# Antibody Fv substitutions against a bacterial NADPH azoreductase

The target was a bacterial NADPH azoreductase, an enzyme that reduces azo bonds.

Target sequence: MNDLSFGQGRPPVILGIGGTLRPYSSSELALRLALEEARRLGAETELLVAADLGLPMYDPAQAHHVEAANQLLEAVRRADCVIFATPGYHGGISGFLKNALDYLQGLADDPDPYLHNKAVGCIVSAAGWQAGATVLASVRATIHALRGWPTPLGVAINSAQAPFGADGKVADAKVGEQLAALAGQVVTFARARVGVHL

Starting Fv: VH: QVHLQQSGAELLRPGTSVKMSCKASGYTFTSHIMGWTKQRPGHGLEWIGDITLYNGKTNYNEKFKGKATLTADKSSSTAYMQFSSLTSEDSAIYYCARPFYPFNDFPDDEYWGQGTSVTVSS VL: DIILTQDELSNPVTSGESVSISCRSSKSVDDEFLINNDNWFLQRPGQSPQLLIYLASYRFSGVSDRFSGSGSGTDFTLEISRVKAEDVGVYYCQQILDSVYTFGGGTKLEIK

The predicted pose of the binder on its target:
Amino acid sequence: MNDLSFGQGRPPVILGIGGTLRPYSSSELALRLALEEARRLGAETELLVAADLGLPMYDPAQAHHVEAANQLLEAVRRADCVIFATPGYHGGISGFLKNALDYLQGLADDPDPYLHNKAVGCIVSAAGWQAGATVLASVRATIHALRGWPTPLGVAINSAQAPFGADGKVADAKVGEQLAALAGQVVTFARARVGVHL
Amino acid sequence: QVHLQQSGAELLRPGTSVKMSCKASGYTFTSHIMGWTKQRPGHGLEWIGDITLYNGKTNYNEKFKGKATLTADKSSSTAYMQFSSLTSEDSAIYYCARPFYPFNDFPDDEYWGQGTSVTVSS
Amino acid sequence: DIILTQDELSNPVTSGESVSISCRSSKSVDDEFLINNDNWFLQRPGQSPQLLIYLASYRFSGVSDRFSGSGSGTDFTLEISRVKAEDVGVYYCQQILDSVYTFGGGTKLEIK
């Protein structure tokens, strides 16, 4: 009996990468909410935040000696799709995230180099909508350079509007809805990817 | 340089109301919440509620619903708390505070006013 | 709502000793993100409270490394090493759940 349904096979693996060096920043909380929704949709999830991404400044001559980067490279290898989350700093992604992404050069010789054949969701936390839109455009350009597929929806979180409450839970229902929609796009692509690898 | 200056001590009779103030300086008033806390001698600290200053939304401890009313005046950067139907159990020090918010992508800090002493004489 | 219980210290503390202050909650403050939203404050005599520890274990900016916090779920601890005269006051735990802030009853620290 042939089964042509999407979603037959192993659960897709979604990797979240981002936040800041401080644990539980708003970009990290948004990332965690998107991954929670991905799990509700049947994905397995992995998360690299804070100290997990505390890598030395990228130096291509020394990067292969950085043992901590192996965790990042192996997580990307396992992932069917990825979600990035970053604060907006000076019109772009944080140096923290960009530094981690530079280490993906270690995947250059893989059968699927960098982010090849992966959808990439984007979450930006910024103080203002215009800043958020600018940083989303920057993140998408980086994803294209890494051969990834940015999702149609990017989520900009306006930190000036108190999107998270005192307990760290989402306080703005629209933010929660956008993060759920983002997760849905990422998981949909990931399921299609898993289904094609027969 | 952040400062929260609270109004002076109050001596009041039971059954009356009081409205106390908390004037903020040294930061963007509307970018934070303002919390209020009661301290009776021998009873420790008790959270009353908070107000989100950019939209005026309030959140109250259930014990103080109908008792406390939190408001703010953005033009003077001043938060207010009104207590109604005062009793001797309302005799306390009342603090305003800008609580530390650990979930920001930017550094934040914690500030408390000096307290307003309220005495309700029976 | 959460009920927070703090034990009293049985005796004044000798300067230079270490002391542990406990806080027990009636509900777990862990959530699906494993966020232990337990904070510790010191109120010195005649002063407003000041934050020492947030999210159970993170030391607030400018706070001496003599202070450390630990715990999860329902049981939280503040450790104070090499106690000094400036540490005298009342220590409050605070927990935040469903946007409700709850303080413990306080633990008074006195020095011999």

The site comprised the Thr20–Glu36 loop and helix, the Asn158–Lys169 stretch, and residues around Tyr89 and Ser125. Binder residues carry H: (heavy chain) or L: (light chain), numbered sequentially along each chain, and target residues have no prefix. All structures and binding effects here were computed, and none was measured. Each variant was compared with the parent sequence, the best design up to that point.

## Variant 1: H:p.Tyr101Phe and L:p.Leu55Gly

In CDR-H3, H:Tyr101 lay against Phe164 and hydrogen-bonded to its backbone, while L:Leu55 in CDR-L2 grazed Tyr24. The modelled interface deteriorated, and the parent sequence stayed. H:Phe101 rested on Ala166 instead, L:Gly55 made no lasting contact, and L:Asn37 lost its bond to the Ala166 backbone. The missing hydroxyl may have mattered, but neither substitution was tested alone.

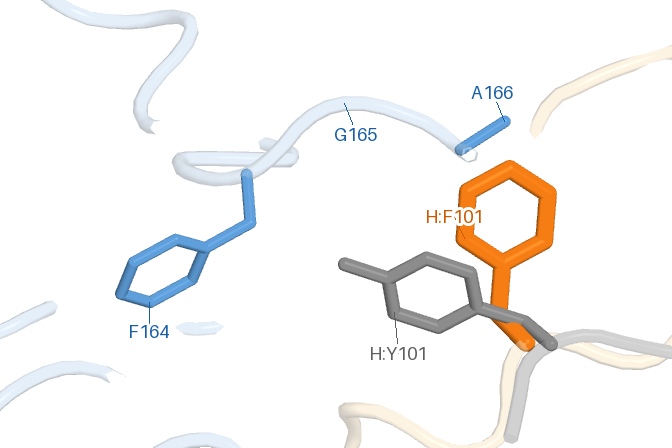
H:p.Tyr101Phe beside Phe164, Gly165 and Ala166, with the old side chain gray, the new one orange and target residues blue. Throughout, dashed lines are the polar contacts of just the one model drawn; the text goes by what most predictions agree on, which may be fewer bonds.

## Variant 2: H:p.Phe103His

H:Phe103 in CDR-H3 sat among Tyr24, Leu29, Asp167 and Gly168, sharing a backbone hydrogen bond with Ser26. With histidine, the modelled interface improved, and this became the parent sequence. H:His103 kept the Ser26 bond and Leu29 contact while adding hydrogen bonds to the backbones of Tyr24, Ala166 and Gly168. Imidazole probably suited a pocket lined with polar backbone groups that a phenyl ring could not satisfy.

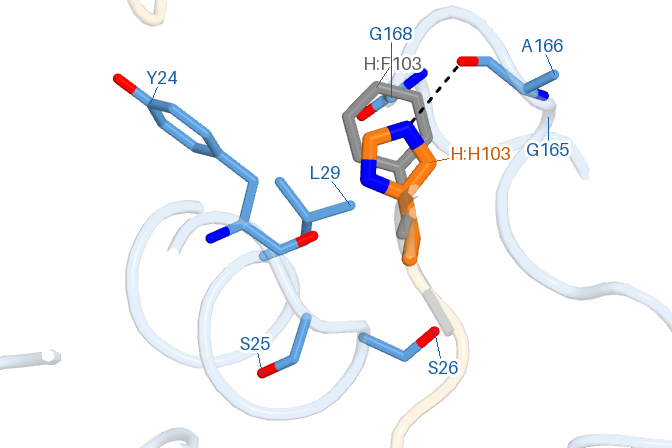
H:p.Phe103His among Tyr24, Ser26, Leu29, Ala166 and Gly168.

## Variant 3: H:p.Ser31Arg and H:p.Phe106Trp

H:Ser31 in CDR-H1 brushed Ala160, and H:Phe106 in CDR-H3 contacted Tyr89, Ser125, Ala126 and Ser159. The modelled interface was essentially unchanged, so neither substitution was kept. H:Arg31 only skimmed Ala127, and H:Trp106 retained just Tyr89. The larger ring seemed tolerated without finding extra packing.

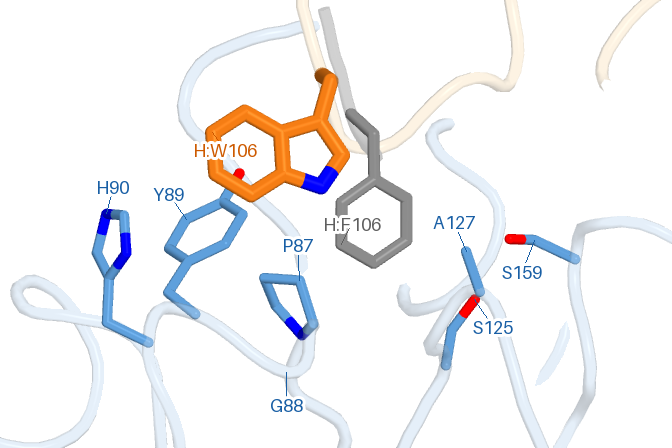
H:p.Phe106Trp near Tyr89, Ser125 and Ser159.

## Variant 4: L:p.Leu97Ser

L:Leu97 in CDR-L3 had only marginal contact with Asp167 and Lys169. Serine left the modelled interface about level and was not adopted. It still grazed Asp167, suggesting a peripheral position where side-chain size mattered little.

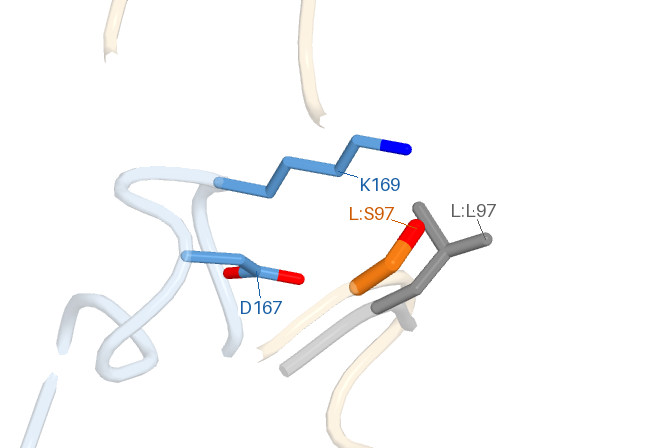
L:p.Leu97Ser beside Asp167 and Lys169.

## Variant 5: H:p.Tyr101Arg and H:p.His103Phe

H:Tyr101 contacted Phe164 and Ala166 and bonded to the Phe164 backbone, while H:His103 bonded to the backbones of Tyr24, Ala166 and Gly168. The modelled interface deteriorated, and the pair was dropped. H:Arg101 merely brushed Ser159 and Ala162, and H:Phe103 filled its pocket without hydrogen bonds. Reversing the gain of variant 2 probably contributed, leaving arginine's share uncertain.

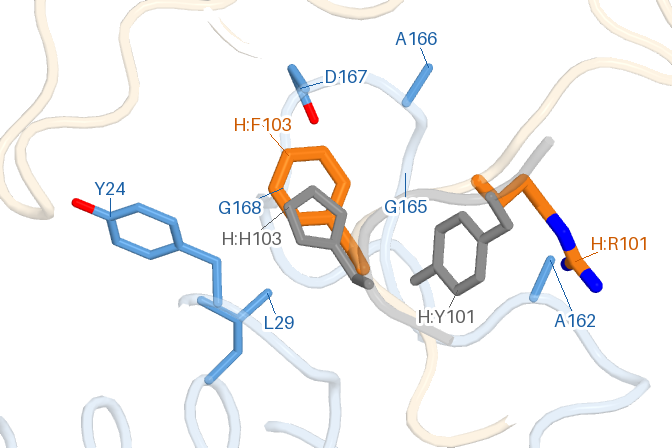
H:p.His103Phe and H:p.Tyr101Arg near Tyr24, Leu29, Ala162 and Ala166.

## Variant 6: L:p.Asp98Ile

L:Asp98 in CDR-L3 formed a salt bridge with Lys169 and a backbone hydrogen bond to Asp167, whose like charge lay close by. Isoleucine made the modelled interface deteriorate and was not kept. The backbone bond survived, but the salt bridge disappeared. Pairing with Lys169 was apparently worth more than relief from the repulsion.

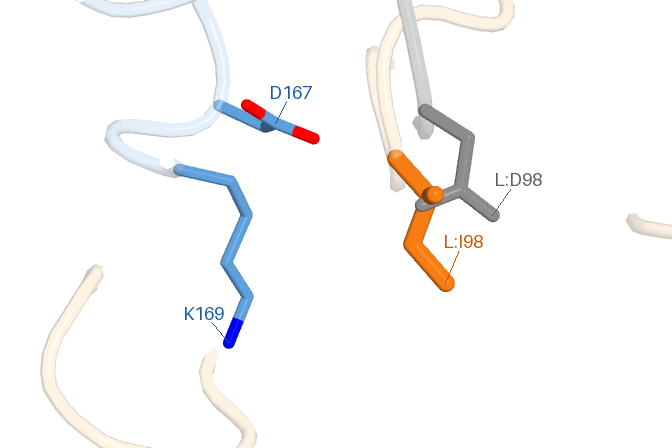
L:p.Asp98Ile beside Asp167 and Lys169.

## Variant 7: H:p.Asp105Gly

H:Asp105 in CDR-H3 hydrogen-bonded to Ser25, Ser27, Ser125 and the backbones of Ser26 and Ser27. It also lay against Pro87 and bonded through its own backbone to Tyr89. The modelled interface deteriorated sharply, and the parent sequence stood. H:Gly105 kept none of these contacts and only grazed Arg22. The carboxylate had probably anchored the loop, since serine hydroxyls and the exposed amides at the start of a helix suit a negative charge.

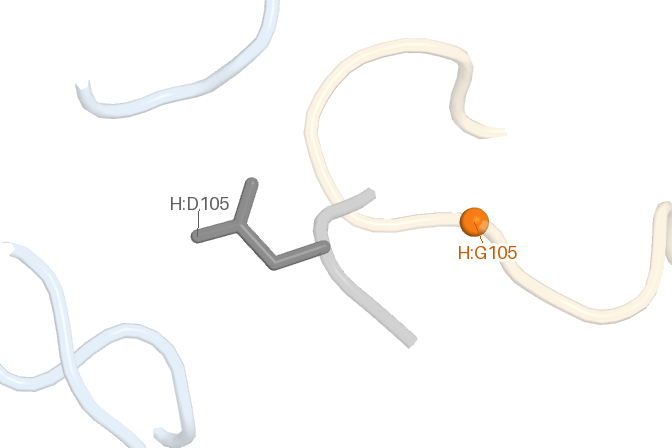
H:p.Asp105Gly with the old binder laid onto the new pose, and no target residue close enough to draw.

## Variant 8: H:p.Phe106Val and L:p.Asp30Gln

H:Phe106 rested against Tyr89, Ser125, Ala126 and Ser159, whereas L:Asp30 in CDR-L1 had no consistent partner. Together, the substitutions made the modelled interface deteriorate, and both were discarded. H:Val106 lost the packing and made only a backbone bond to Arg22, while L:Gln30 remained unengaged. Given variant 3, a large ring against Tyr89 seemed useful, although the valine was not isolated.

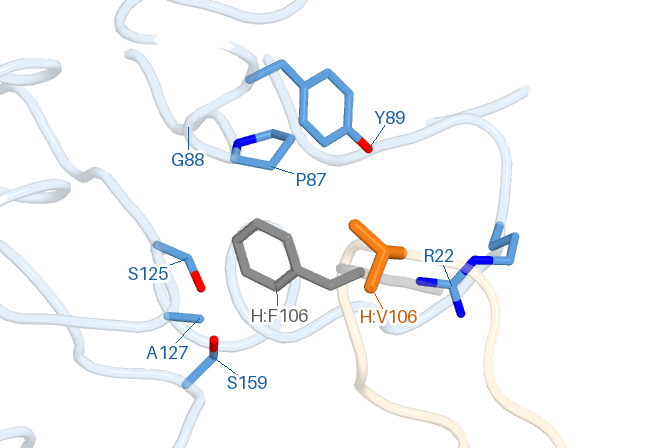
H:p.Phe106Val near Arg22, Tyr89, Ser125 and Ser159.

## Variant 9: H:p.Asn55Arg and H:p.Tyr101Phe

H:Asn55 in CDR-H2 lightly touched Gln161, and H:Tyr101 bonded to the Phe164 backbone while contacting Phe164 and Ala166. The modelled interface held steady, leaving the parent sequence in place. H:Arg55 hydrogen-bonded to the backbones of Gln161 and Ala162, and H:Phe101 lay along Phe164, Gly165 and Ala166 without a hydrogen bond. Either the new bonds offset the lost one, or the hydroxyl mattered little and the setback in variant 1 owed more to L:Gly55.

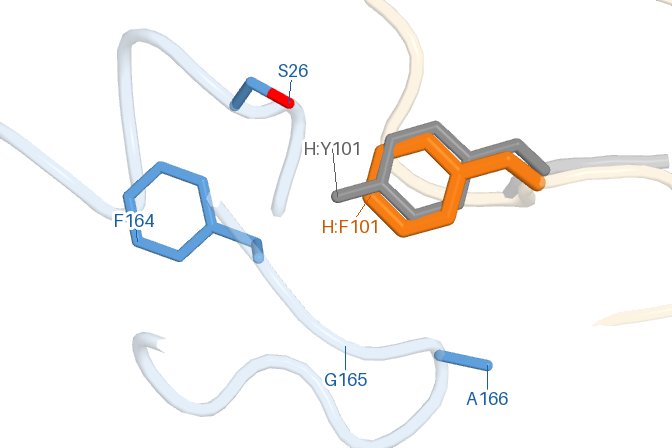
H:p.Tyr101Phe beside Phe164, Gly165 and Ala166.

## Variant 10: H:p.Asn104Asp

H:Asn104 in CDR-H3 hydrogen-bonded to Arg22 through its backbone. The modelled interface deteriorated with aspartate, which was not carried forward. The backbone bond remained, no salt bridge formed, and H:His103 lost contact with Ser25. An unpaired charge beside H:Asp105 may have been unfavorable, but the contacts gave no clear explanation.

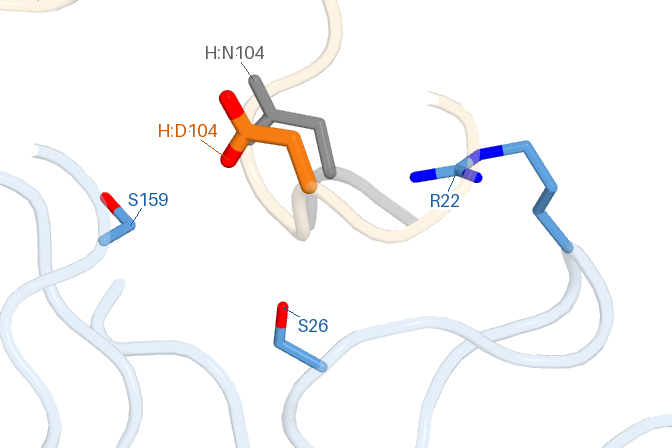
H:p.Asn104Asp near Arg22, Ser26 and Ser159.

## Variant 11: H:p.Phe100Pro

H:Phe100, early in CDR-H3, made only glancing contact with Arg22. A large deterioration of the modelled interface followed, and the parent sequence was retained. H:Pro100 had no lasting target contact, and contacts shifted at H:Tyr101, H:Pro102 and H:His103. So small a direct loss hardly explained the result. Restricting the backbone or removing the ring may have disturbed the loop's shape.

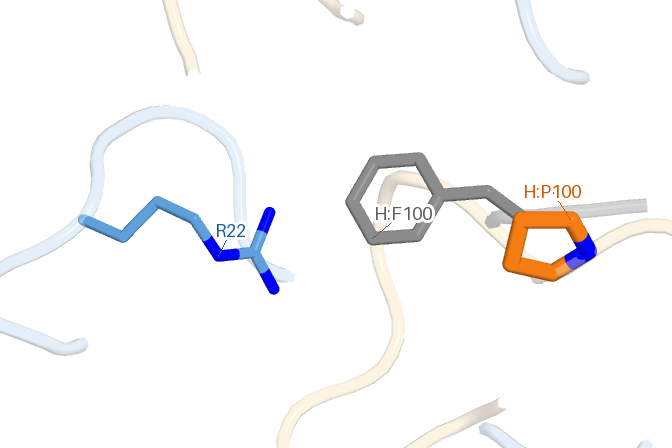
H:p.Phe100Pro near Arg22.

## Variant 12: L:p.Ile96Arg

L:Ile96 in CDR-L3 nestled against Ala166 and Asp167. Arginine was set aside after the modelled interface deteriorated. It kept the Ala166 contact but formed no salt bridge with Asp167. CDR-L1 contacts also shifted, with L:Glu32 pairing with Arg32 and L:Ile35 leaving Tyr24. A long, charged side chain probably fitted this spot less well than a compact nonpolar one.

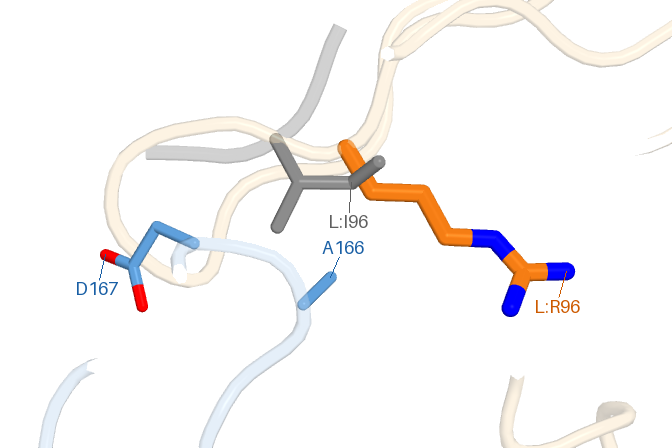
L:p.Ile96Arg beside Ala166 and Asp167.

## Variant 13: H:p.Asn104Lys

The contact made by H:Asn104 was its backbone bond to Arg22. With lysine, the modelled interface deteriorated, and asparagine stayed. That bond persisted, but H:His103 lost Ser25, and H:Asp105 lost its packing and hydrogen bond with Ser26. Since both charges had fared poorly here, neutral asparagine may have helped seat its neighbors.

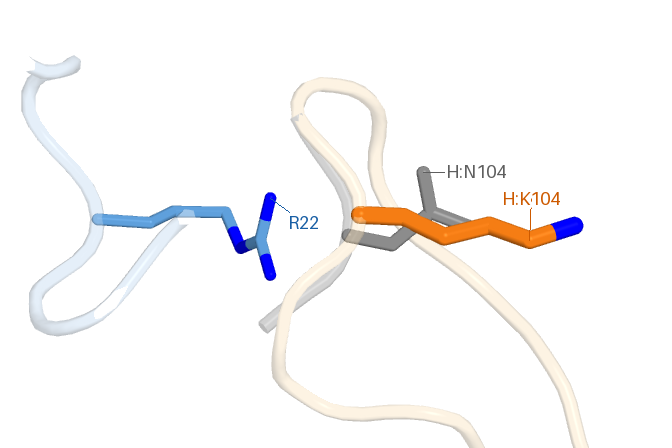
H:p.Asn104Lys near Arg22.

## Variant 14: L:p.Tyr54Asp

The framework residue L:Tyr54 just reached Arg22. The modelled interface showed no clear change, so the parent sequence remained. L:Asp54 formed a salt bridge with Arg22, while H:Asn104 lost its bond to that arginine, and CDR-H2 lost some contact with Ala160 and Gln161. These gains and losses may have cancelled.

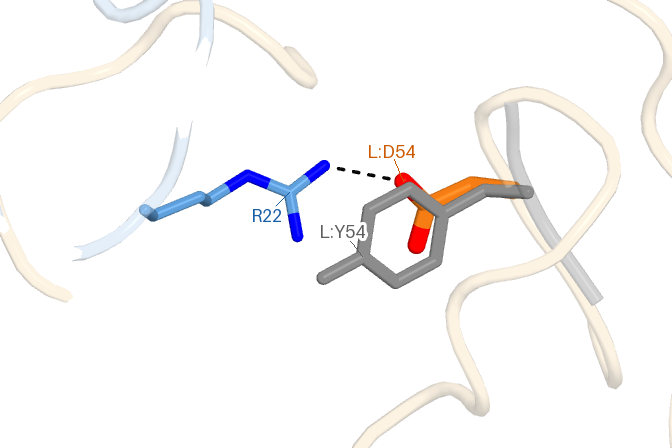
L:p.Tyr54Asp beside Arg22.

## Variant 15: H:p.Asp105Glu and L:p.Ile96Val

H:Asp105 held the hydrogen-bond network around Ser25, Ser27 and Ser125, and L:Ile96 contacted Ala166 and Asp167. The modelled interface improved, and both substitutions entered the parent sequence. H:Glu105 kept the bonds to those serines, gave up the one to the Ser26 backbone, and added packing against Thr20 and Ser25. L:Val96 preserved the isoleucine's contacts, and H:His103 gained a bond to the Gly165 backbone. The longer acid may have filled its pocket better, though the credit could not be divided.

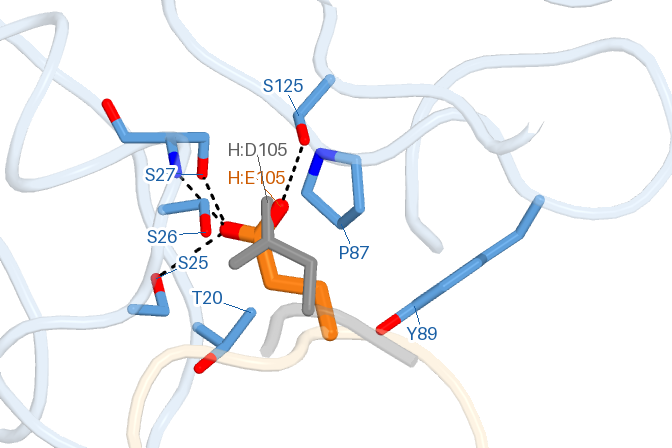
H:p.Asp105Glu among Thr20, Ser25, Ser26, Ser27, Pro87, Tyr89 and Ser125.

## The resulting design

Variant 15 was the best overall, carrying H:p.Phe103His, H:p.Asp105Glu and L:p.Ile96Val. Its modelled interface was confidently predicted and greatly improved over the start.

Final Fv: VH: QVHLQQSGAELLRPGTSVKMSCKASGYTFTSHIMGWTKQRPGHGLEWIGDITLYNGKTNYNEKFKGKATLTADKSSSTAYMQFSSLTSEDSAIYYCARPFYPHNEFPDDEYWGQGTSVTVSS VL: DIILTQDELSNPVTSGESVSISCRSSKSVDDEFLINNDNWFLQRPGQSPQLLIYLASYRFSGVSDRFSGSGSGTDFTLEISRVKAEDVGVYYCQQVLDSVYTFGGGTKLEIK

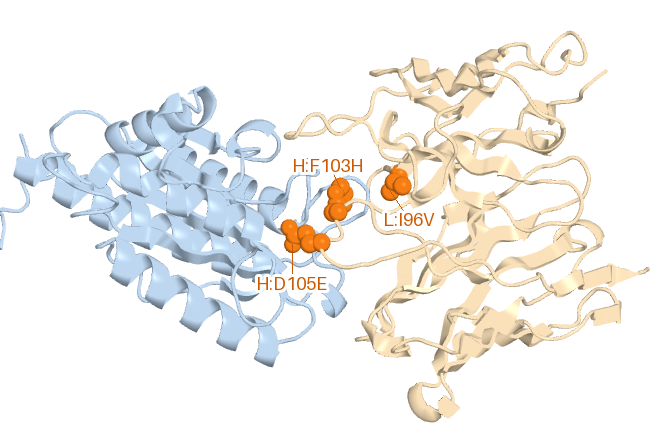
The final complex, with the target pale blue, the binder pale orange and side chains that differ from the start as orange spheres.

## What the predictions favored

CDR-H3 carried the core of the interface. The predictions favored an acid at H:105 among Ser25, Ser27 and Ser125, with glutamate in the best design. At H:103, they favored histidine, which could hydrogen-bond to the backbone around Tyr24 and Ala166. Aromatic rings appeared to suit H:101 against Phe164 and H:106 against Tyr89, although those substitutions always came in pairs. On the light chain, the predictions favored a compact nonpolar residue at L:96 against Ala166 and aspartate at L:98 facing Lys169.

The largest predicted losses came from glycine at H:105 and proline at H:100, despite the latter position's minimal target contact. The predictions also argued against aspartate or lysine at H:104, arginine at L:96 and isoleucine at L:98. Extra polar contacts from H:55 or L:54 brought no net predicted gain in the variants tried.